Editing a minibinder against an archaeal GIY-YIG domain-containing protein

Target sequence: MKGVYILILKLDNNAGIKIGKLGNLNFKNGYYAYIGSALGTGGFKRVTRHFNVASGKNRTRKWHIDYLLPHSSVVCAVLLPTGEALECAVARTLAKFADRVPGFGCTDCSCPTHLLYSE

Starting binder sequence: VSAEPYILLPNPEDADDESNRADLDFIYEDGKVSVALKDGTLEISPKLAKMLMKAKRALRETYRAWVAAQ

Computed backbone of the complex, before any changes:
Amino acid sequence: MKGVYILILKLDNNAGIKIGKLGNLNFKNGYYAYIGSALGTGGFKRVTRHFNVASGKNRTRKWHIDYLLPHSSVVCAVLLPTGEALECAVARTLAKFADRVPGFGCTDCSCPTHLLYSE
Amino acid sequence: VSAEPYILLPNPEDADDESNRADLDFIYEDGKVSVALKDGTLEISPKLAKMLMKAKRALRETYRAWVAAQ
């Protein structure tokens, strides 16, 4: 099944973490929301890949989120089945209610971030 | 087949298990907040509940706005 998702993470402590080529970022303790799309052939299996990266069963470090996940507790994911590429619009809407982690998960898109923070 | 968001809880024994779902509906009782499971409820912290409510709102508002624009 395909769609858009929001991965909910908790950091129990403040942490400085190297996020691939984005460099070292400082993360406050609290809840984070990561918005992604699962529109590829595996669909929402991308979410289970995130669970595996967080647990240490998958040691691949391809995306920015892969560097953050081992430092976090994955609480859950919120899934919306859809064929539409809505992740940037979801990120813009969620940014009305949560703080941006600037540039996280963004390469060549107009999306302000894919990662948001709330105390 | 609804376009309503739902929760997927991680299964530590099998990360590919997508059957561990909860409804994205909140139950308020005696100053506590929970989510509904298939069989029972799961109490969650108020801070987690606030983040989940924000996530639900963002997904629903975005999808409904997209449908309306077609």
């Amino acid at each position: 099944m395909k769609g858009v998702y929001i991965l909910i993470l908790k950091l129990d402590n403040n942490a400085g973490i190297k996020i691939g080529k984005l460099g070292n970022l400082n993360f406050k303790n609290g809840y984070y929301a990561y918005i992604g799309s699962a529109l590829g052939t595996g669909g929402f299996k991308r979410v289970t890949r995130h669970f595996n990266v967080a647990s240490g069963k998958n040691r691949t470090r391809k995306w920015h989120i892969d560097y953050l996940l081992p430092h976090s507790s994955v609480v859950c994911a919120v899934l919306l089945p859809t064929g539409e590429a809505l992740e940037c619009a979801v990120a813009r809407t969620l940014a009305k209610f949560a703080d941006r982690v600037p540039g996280f998960g963004c390469t060549d898109c107009s999306c302000p971030t894919h990662l948001l923070y709330s105390e | 087949v609804s376009a309503e968001p739902y929760i997927l809880l991680p299964n530590p024994e099998d990360a590919d298990d997508e059957s561990n779902r909860a409804d994205l509906d909140f139950i308020y009782e005696d100053g506590k907040v929970s989510v509904a499971l298939k069989d029972g409820t799961l109490e969650i912290s108020p801070k987690l509940a606030k983040m989940l409510m924000k996530a639900k709102r963002a997904l629903r508002e975005t999808y409904r706005a997209w449908v309306a624009a077609q």

All structures and binding outcomes described here are computed predictions, not measurements.

The starting binder is the first working design, and the first step applies P12Y+T62L to it. The backbone of loop residue Pro12 hydrogen-bonds to target Lys57, while helical Thr62 touches target Ala89 and Val90 and hydrogen-bonds to Thr93. Following these edits, the binder is predicted to bind far less tightly. Both hydrogen bonds disappear, and Tyr12 only grazes target Phe51. Either larger side chain may fit poorly.

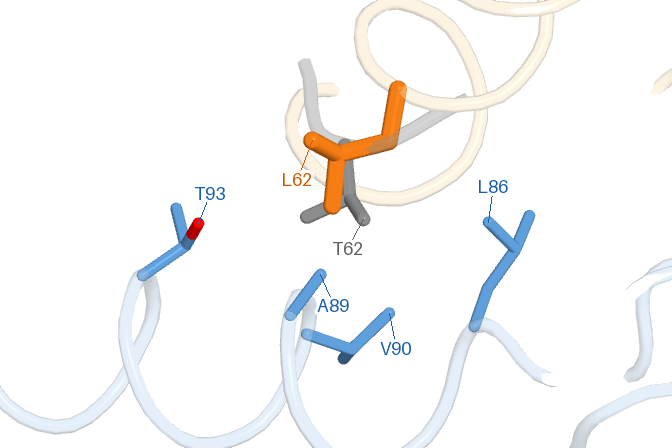
T62L beside target Ala89, Val90 and Thr93, with the old side chain gray, the new one orange and target residues blue. In every panel, a dashed line is a polar contact in that particular model; some don't hold up in repeat predictions, and the text doesn't count them.

Next comes A15R+L52R. Loop residue Ala15 brushes target Thr48, and helical Leu52 lies lightly against target Ile8, Cys76 and Val78. Computed binding comes out far weaker. Arg15 finds no lasting partner, while Arg52 presses on target Ile8 and Cys76, probably placing a charge in nonpolar surroundings.

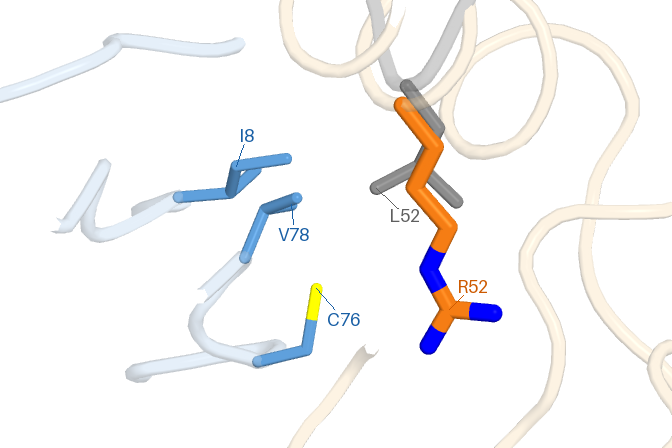
L52R with target Ile8, Cys76 and Val78.

L8W+K47Y+L48K+A58D alters the binder's strand and helix. Leu8 pairs with the backbone of target Ala77 and touches Phe51 and Leu79. In the helix, Lys47 meets target Tyr31, Leu48 meets Tyr31 and Val75, and Ala58 meets Thr93 and Leu94. In the model, this variant looks like a much worse binder. Trp8 additionally reaches target Phe44 and Val47, but Lys48 loses Tyr31 and Asp58 loses Thr93. Charges on this hydrophobic face may outweigh the added contact.

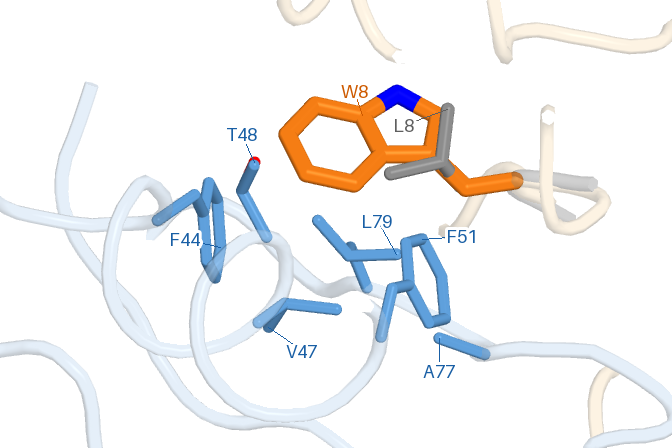
L8W with target Phe44, Val47, Phe51 and Leu79.

In E4M+L9I+K47N+L52K, the old residues mostly make light contacts: Glu4 near target Pro81, Leu9 near Val75 and Leu52 near Ile8, with Lys47 resting on Tyr31. The modelled variant appears to be a far weaker binder. It cannot be placed reliably on the target, so contacts offer no explanation, although position 52 has again received a charge.

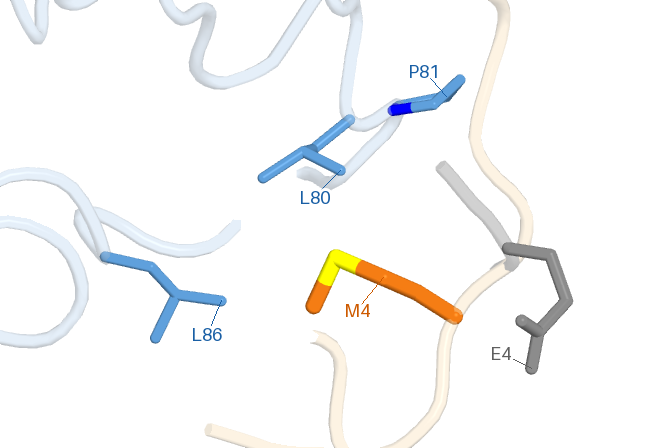
E4M near target Leu80, Pro81 and Leu86.

L8V+K54A shortens two side chains. Leu8 lies against target Phe51 and Leu79, while helical Lys54 touches target Phe97 and hydrogen-bonds to its backbone and to Ser118. The binder is now expected to bind more tightly, and becomes the working design. Val8 keeps leucine's contacts, and Ala54 still touches target Phe97 without the hydrogen bonds. Valine favors strands and alanine favors helices, so either may steady the bound shape.

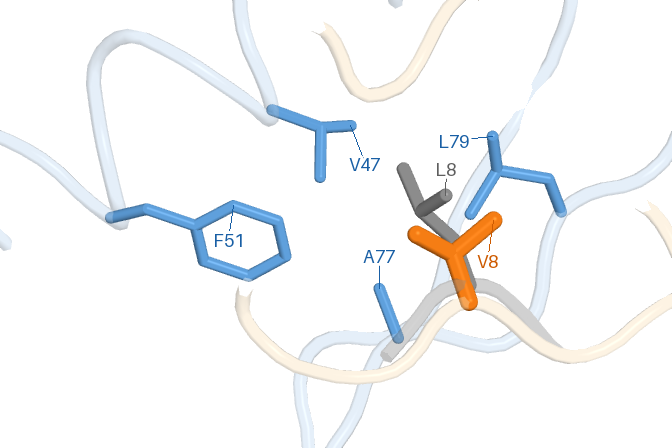
L8V with target Val47, Phe51, Ala77 and Leu79.

N11S+T62A changes loop residue Asn11, which skims target Phe51, and Thr62, the hydrogen-bond partner of target Thr93. Predicted binding comes out about equal, so the working design stays. Ala62 retains target Ala89 and Val90 without that bond. The bond therefore seems dispensable, which points to leucine's bulk or to P12Y in the first step.

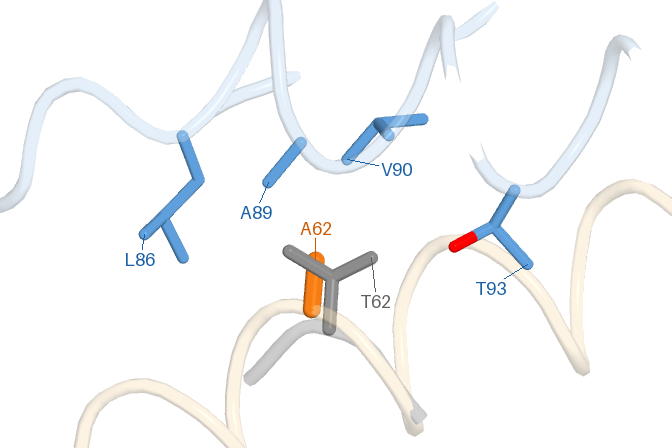
T62A with target Ala89, Val90 and Thr93.

The next step is A3V+L9R+E18R+A55P. In the loops, Ala3 touches target Pro81, Leu9 brushes Phe51, Val75 and Cys76, and Glu18 brushes Met1. Helical Ala55 sits on target Ile6. The variant looks like a far worse binder in the prediction. Pro55 adds target Ile8, but binder Leu48 loses Tyr31 and Val75, plausibly because proline distorts the helix.

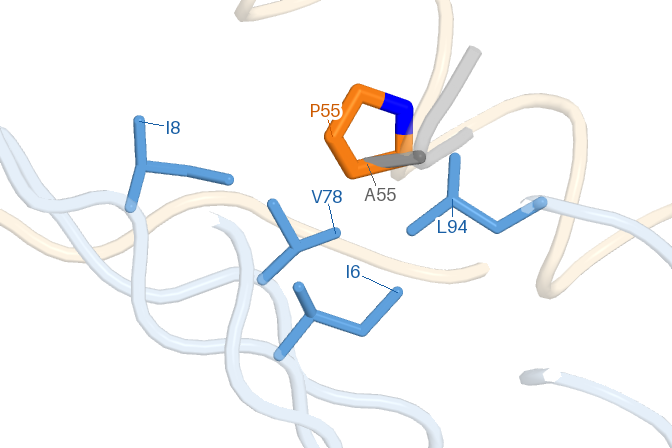
A55P with target Ile6, Ile8, Val78 and Leu94.

V8I+A55K enlarges Val8, beside target Phe51 and Leu79, and Ala55, against target Ile6. Modelled in the complex, the variant is seemingly a weaker binder. Ile8 keeps valine's contacts, while Lys55 extends to target Leu94 and binder Leu48 leaves Tyr31. A long, charged side chain probably suits the hydrophobic space around position 55 poorly.

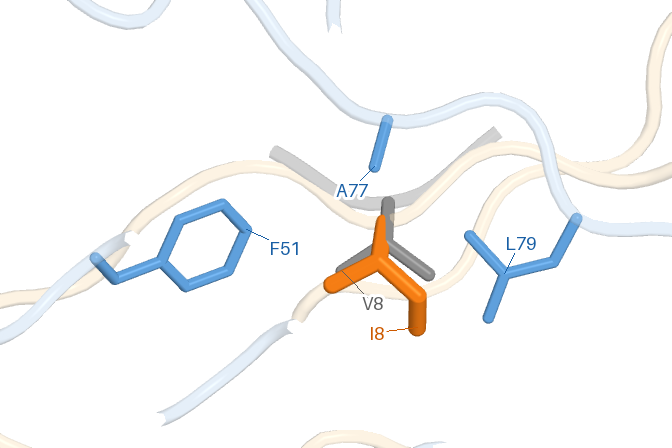
V8I with target Phe51, Ala77 and Leu79.

P5V+P10I+R21Y+L24I edits the loops. Pro5 rests on target Leu80, Pro10 on Phe51, Val74 and Val75, and Leu24 on Val78, while Arg21 grazes Met1. This binder is predicted to bind less tightly. Tyr21 gains target Leu79, but Val5 loses Leu80 and Ile10 retains only Phe51. The rigid prolines may help hold the intervening strand in place.

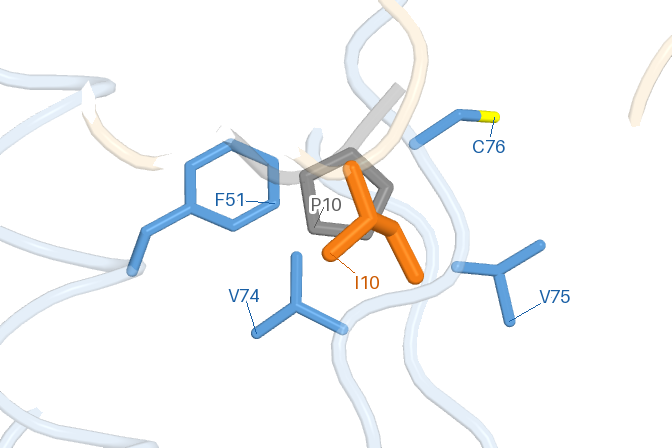
P10I with target Phe51, Val74, Val75 and Cys76.

D16I+K47R follows. Loop residue Asp16 touches target Met1 and Phe44 and hydrogen-bonds to the Met1 backbone, while Lys47 touches target Tyr31 and Glu119. Computed binding is about equal, and neither edit is kept. Ile16 lies against target Phe44, Val47 and Leu79, and Arg47 adds a hydrogen bond to the Glu119 backbone. These gains may simply offset the lost Met1 interaction.

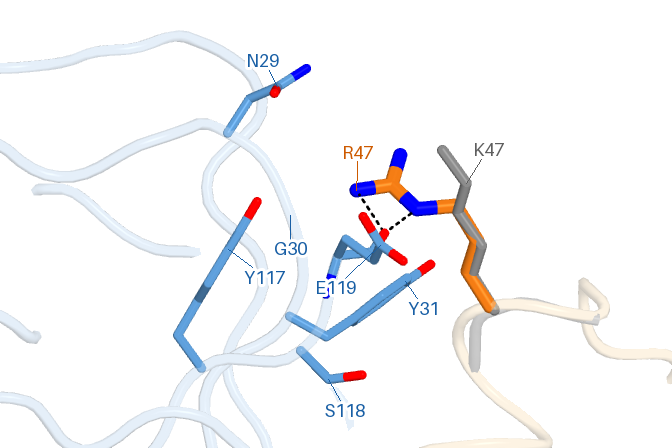
K47R with target Tyr31, Ser118 and Glu119.

In Y6R+P12V+R21L+R64D, strand residue Tyr6 pairs with the backbone of target Leu79 and touches Leu79 and Pro81. Pro12 now only skims target Thr48, Asn52 and Lys57, Arg21 skims Met1, and helical Arg64 has no steady partner. The variant looks like a better binder in the model and becomes the working design. Arg6 keeps only the backbone pairing, Leu21 covers target Leu79, and binder Asp16 gains a hydrogen bond to the Phe44 backbone. Better seating of the loop may help, though no single edit can be credited.

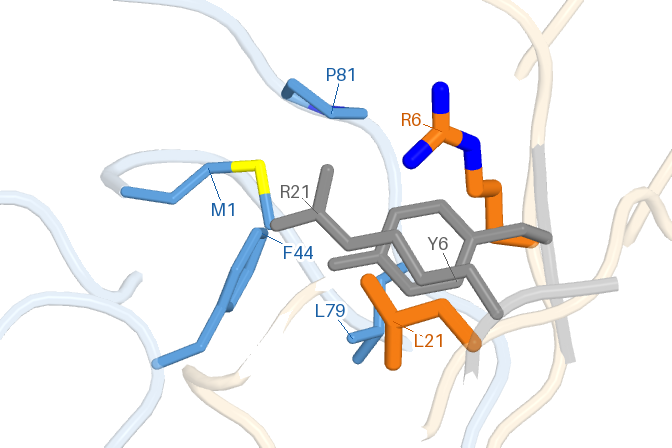
Y6R and R21L with target Met1, Phe44, Leu79 and Pro81.

R6P+A54K replaces Arg6, paired with target Leu79, and Ala54, against target Phe97. The modelled variant is seemingly a weaker binder. Lys54 restores its hydrogen bonds and Pro6 touches target Leu79 and Pro81, but binder Pro5 loses Leu80 and Val8 loses Phe51. Proline may strain the strand, and the lysine's bonds again seem to offer little.

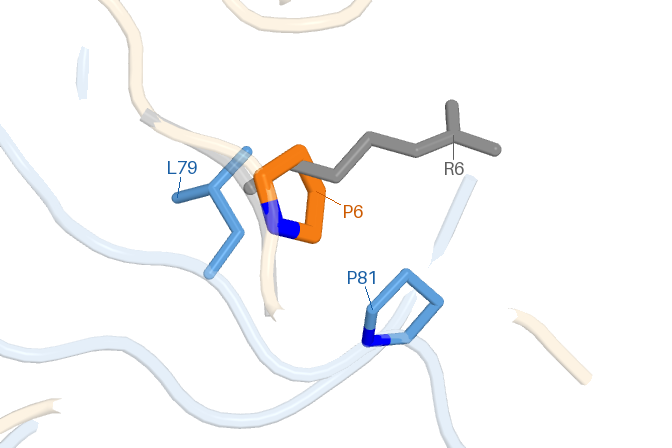
R6P with target Leu79 and Pro81.

L9T+V67A changes Leu9, lightly touching target Phe51, Val75 and Cys76, and helical Val67, which has no lasting contact. The binder is expected to bind about as tightly as the working design, which stays. Thr9 makes the same glancing contacts and Ala67 makes none, suggesting that both positions are peripheral.

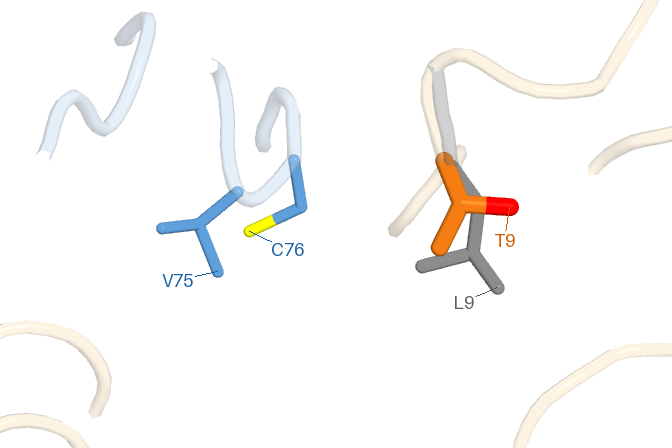
L9T with target Val75 and Cys76.

Next is V8I+D14Y+L48V+Y63M. Val8 touches target Phe51, Ala77 and Leu79, and loop residue Asp14 forms a salt bridge with Lys45. Leu48 spans target Tyr31 and Val75, and helical Tyr63 meets Leu80. Predicted binding comes out weaker. Tyr14 and Met63 broaden their contacts, but Ile8 loses target Leu79, Val48 loses Val75, and binder Ala15 leaves Val47 and Thr48. The tyrosine may displace its own loop.

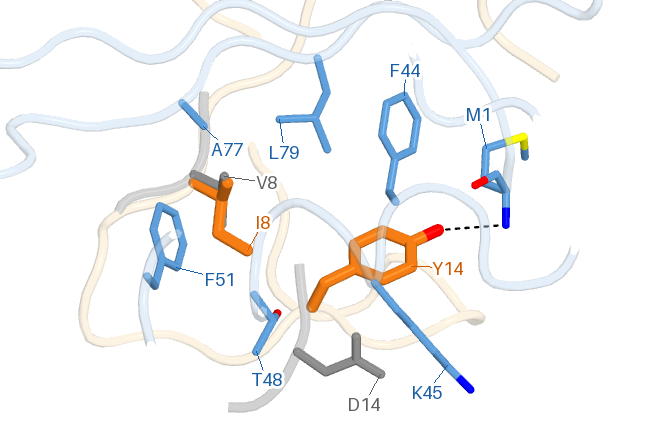
V8I and D14Y with target Phe44, Lys45, Thr48, Phe51 and Leu79.

R6S+I7E+E18D+L48E involves Arg6, paired with target Leu79, Ile7 on Cys76, Glu18 near Met1, and Leu48 on Tyr31 and Val75. In the prediction, this looks like a far worse binder. It shifts on the target, and positions 6 and 8 lose their backbone pairing. Glutamates at two hydrophobic contact sites are a likely cause.

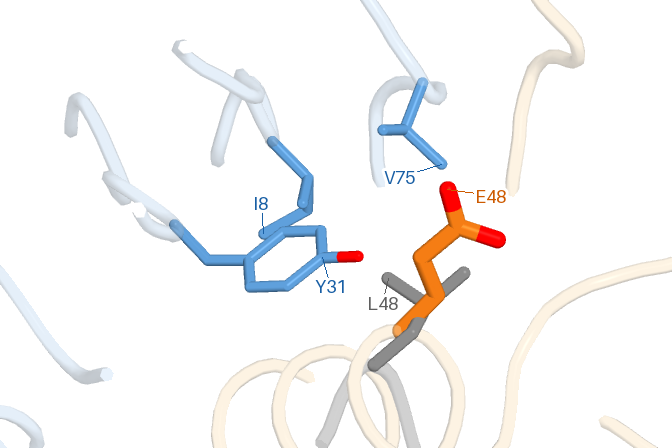
L48E with target Ile8, Tyr31 and Val75.

In I7V+D16L+L59V+Y63L, Ile7 touches target Cys76, and Asp16 hydrogen-bonds to the backbones of Met1 and Phe44. Helical Leu59 nestles among target Ile6, Val78, Leu80 and Val90, with Tyr63 also on Leu80. The modelled variant appears much weaker as a binder. Leu16 loses the hydrogen bonds, and Val59 reaches only target Leu80. Since a nonpolar residue at 16 was tolerated earlier, the underfilled pocket at 59 is the stronger suspect.

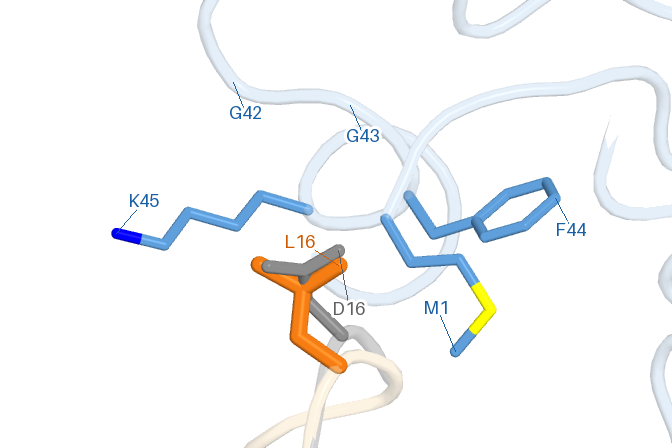
D16L with target Met1, Phe44 and Lys45.

The best design overall carries L8V+K54A and Y6R+P12V+R21L+R64D. It is predicted to bind far better than the starting binder, with a confidently modelled interface.

Final binder sequence: VSAEPRIVLPNVEDADDESNLADLDFIYEDGKVSVALKDGTLEISPKLAKMLMAAKRALRETYDAWVAAQ

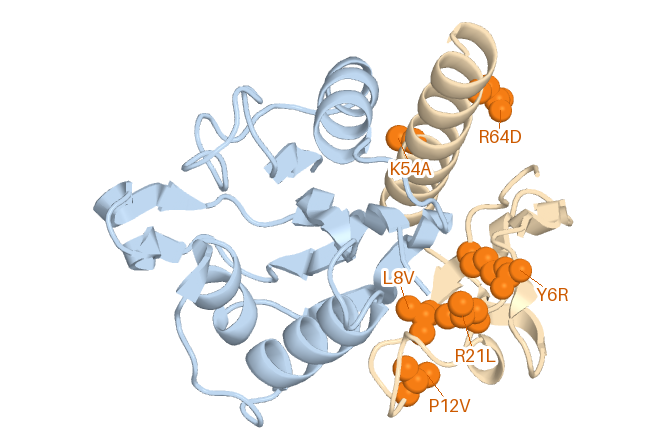
The final complex, with the target pale blue, the binder pale orange and side chains that differ from the start as orange spheres.

For this target, the predictions favor a binder strand that pairs through positions 6 and 8 with target Leu79 and Ala77, with compact valine at 8, hydrophobic Ile7 and flanking prolines at 5 and 10. In the following loop, the favored design sets Asp14 against target Lys45, Asp16 against the Met1 and Phe44 backbones, and nonpolar Leu21 and Leu24 against Leu79 and Val78.

The binder's helix supplies a hydrophobic face: Leu48 and Met51 around target Tyr31, small alanines at 54, 55 and 58, a full-length leucine at 59, a small residue at 62, and aromatic Tyr63 and Trp66 by target Leu80 and Leu86. Because edits came in groups, these preferences remain inferences. The predictions disfavor charges at 7, 48, 52, 55 and 58, proline at 6 or 55, and extra bulk chosen merely to add contacts.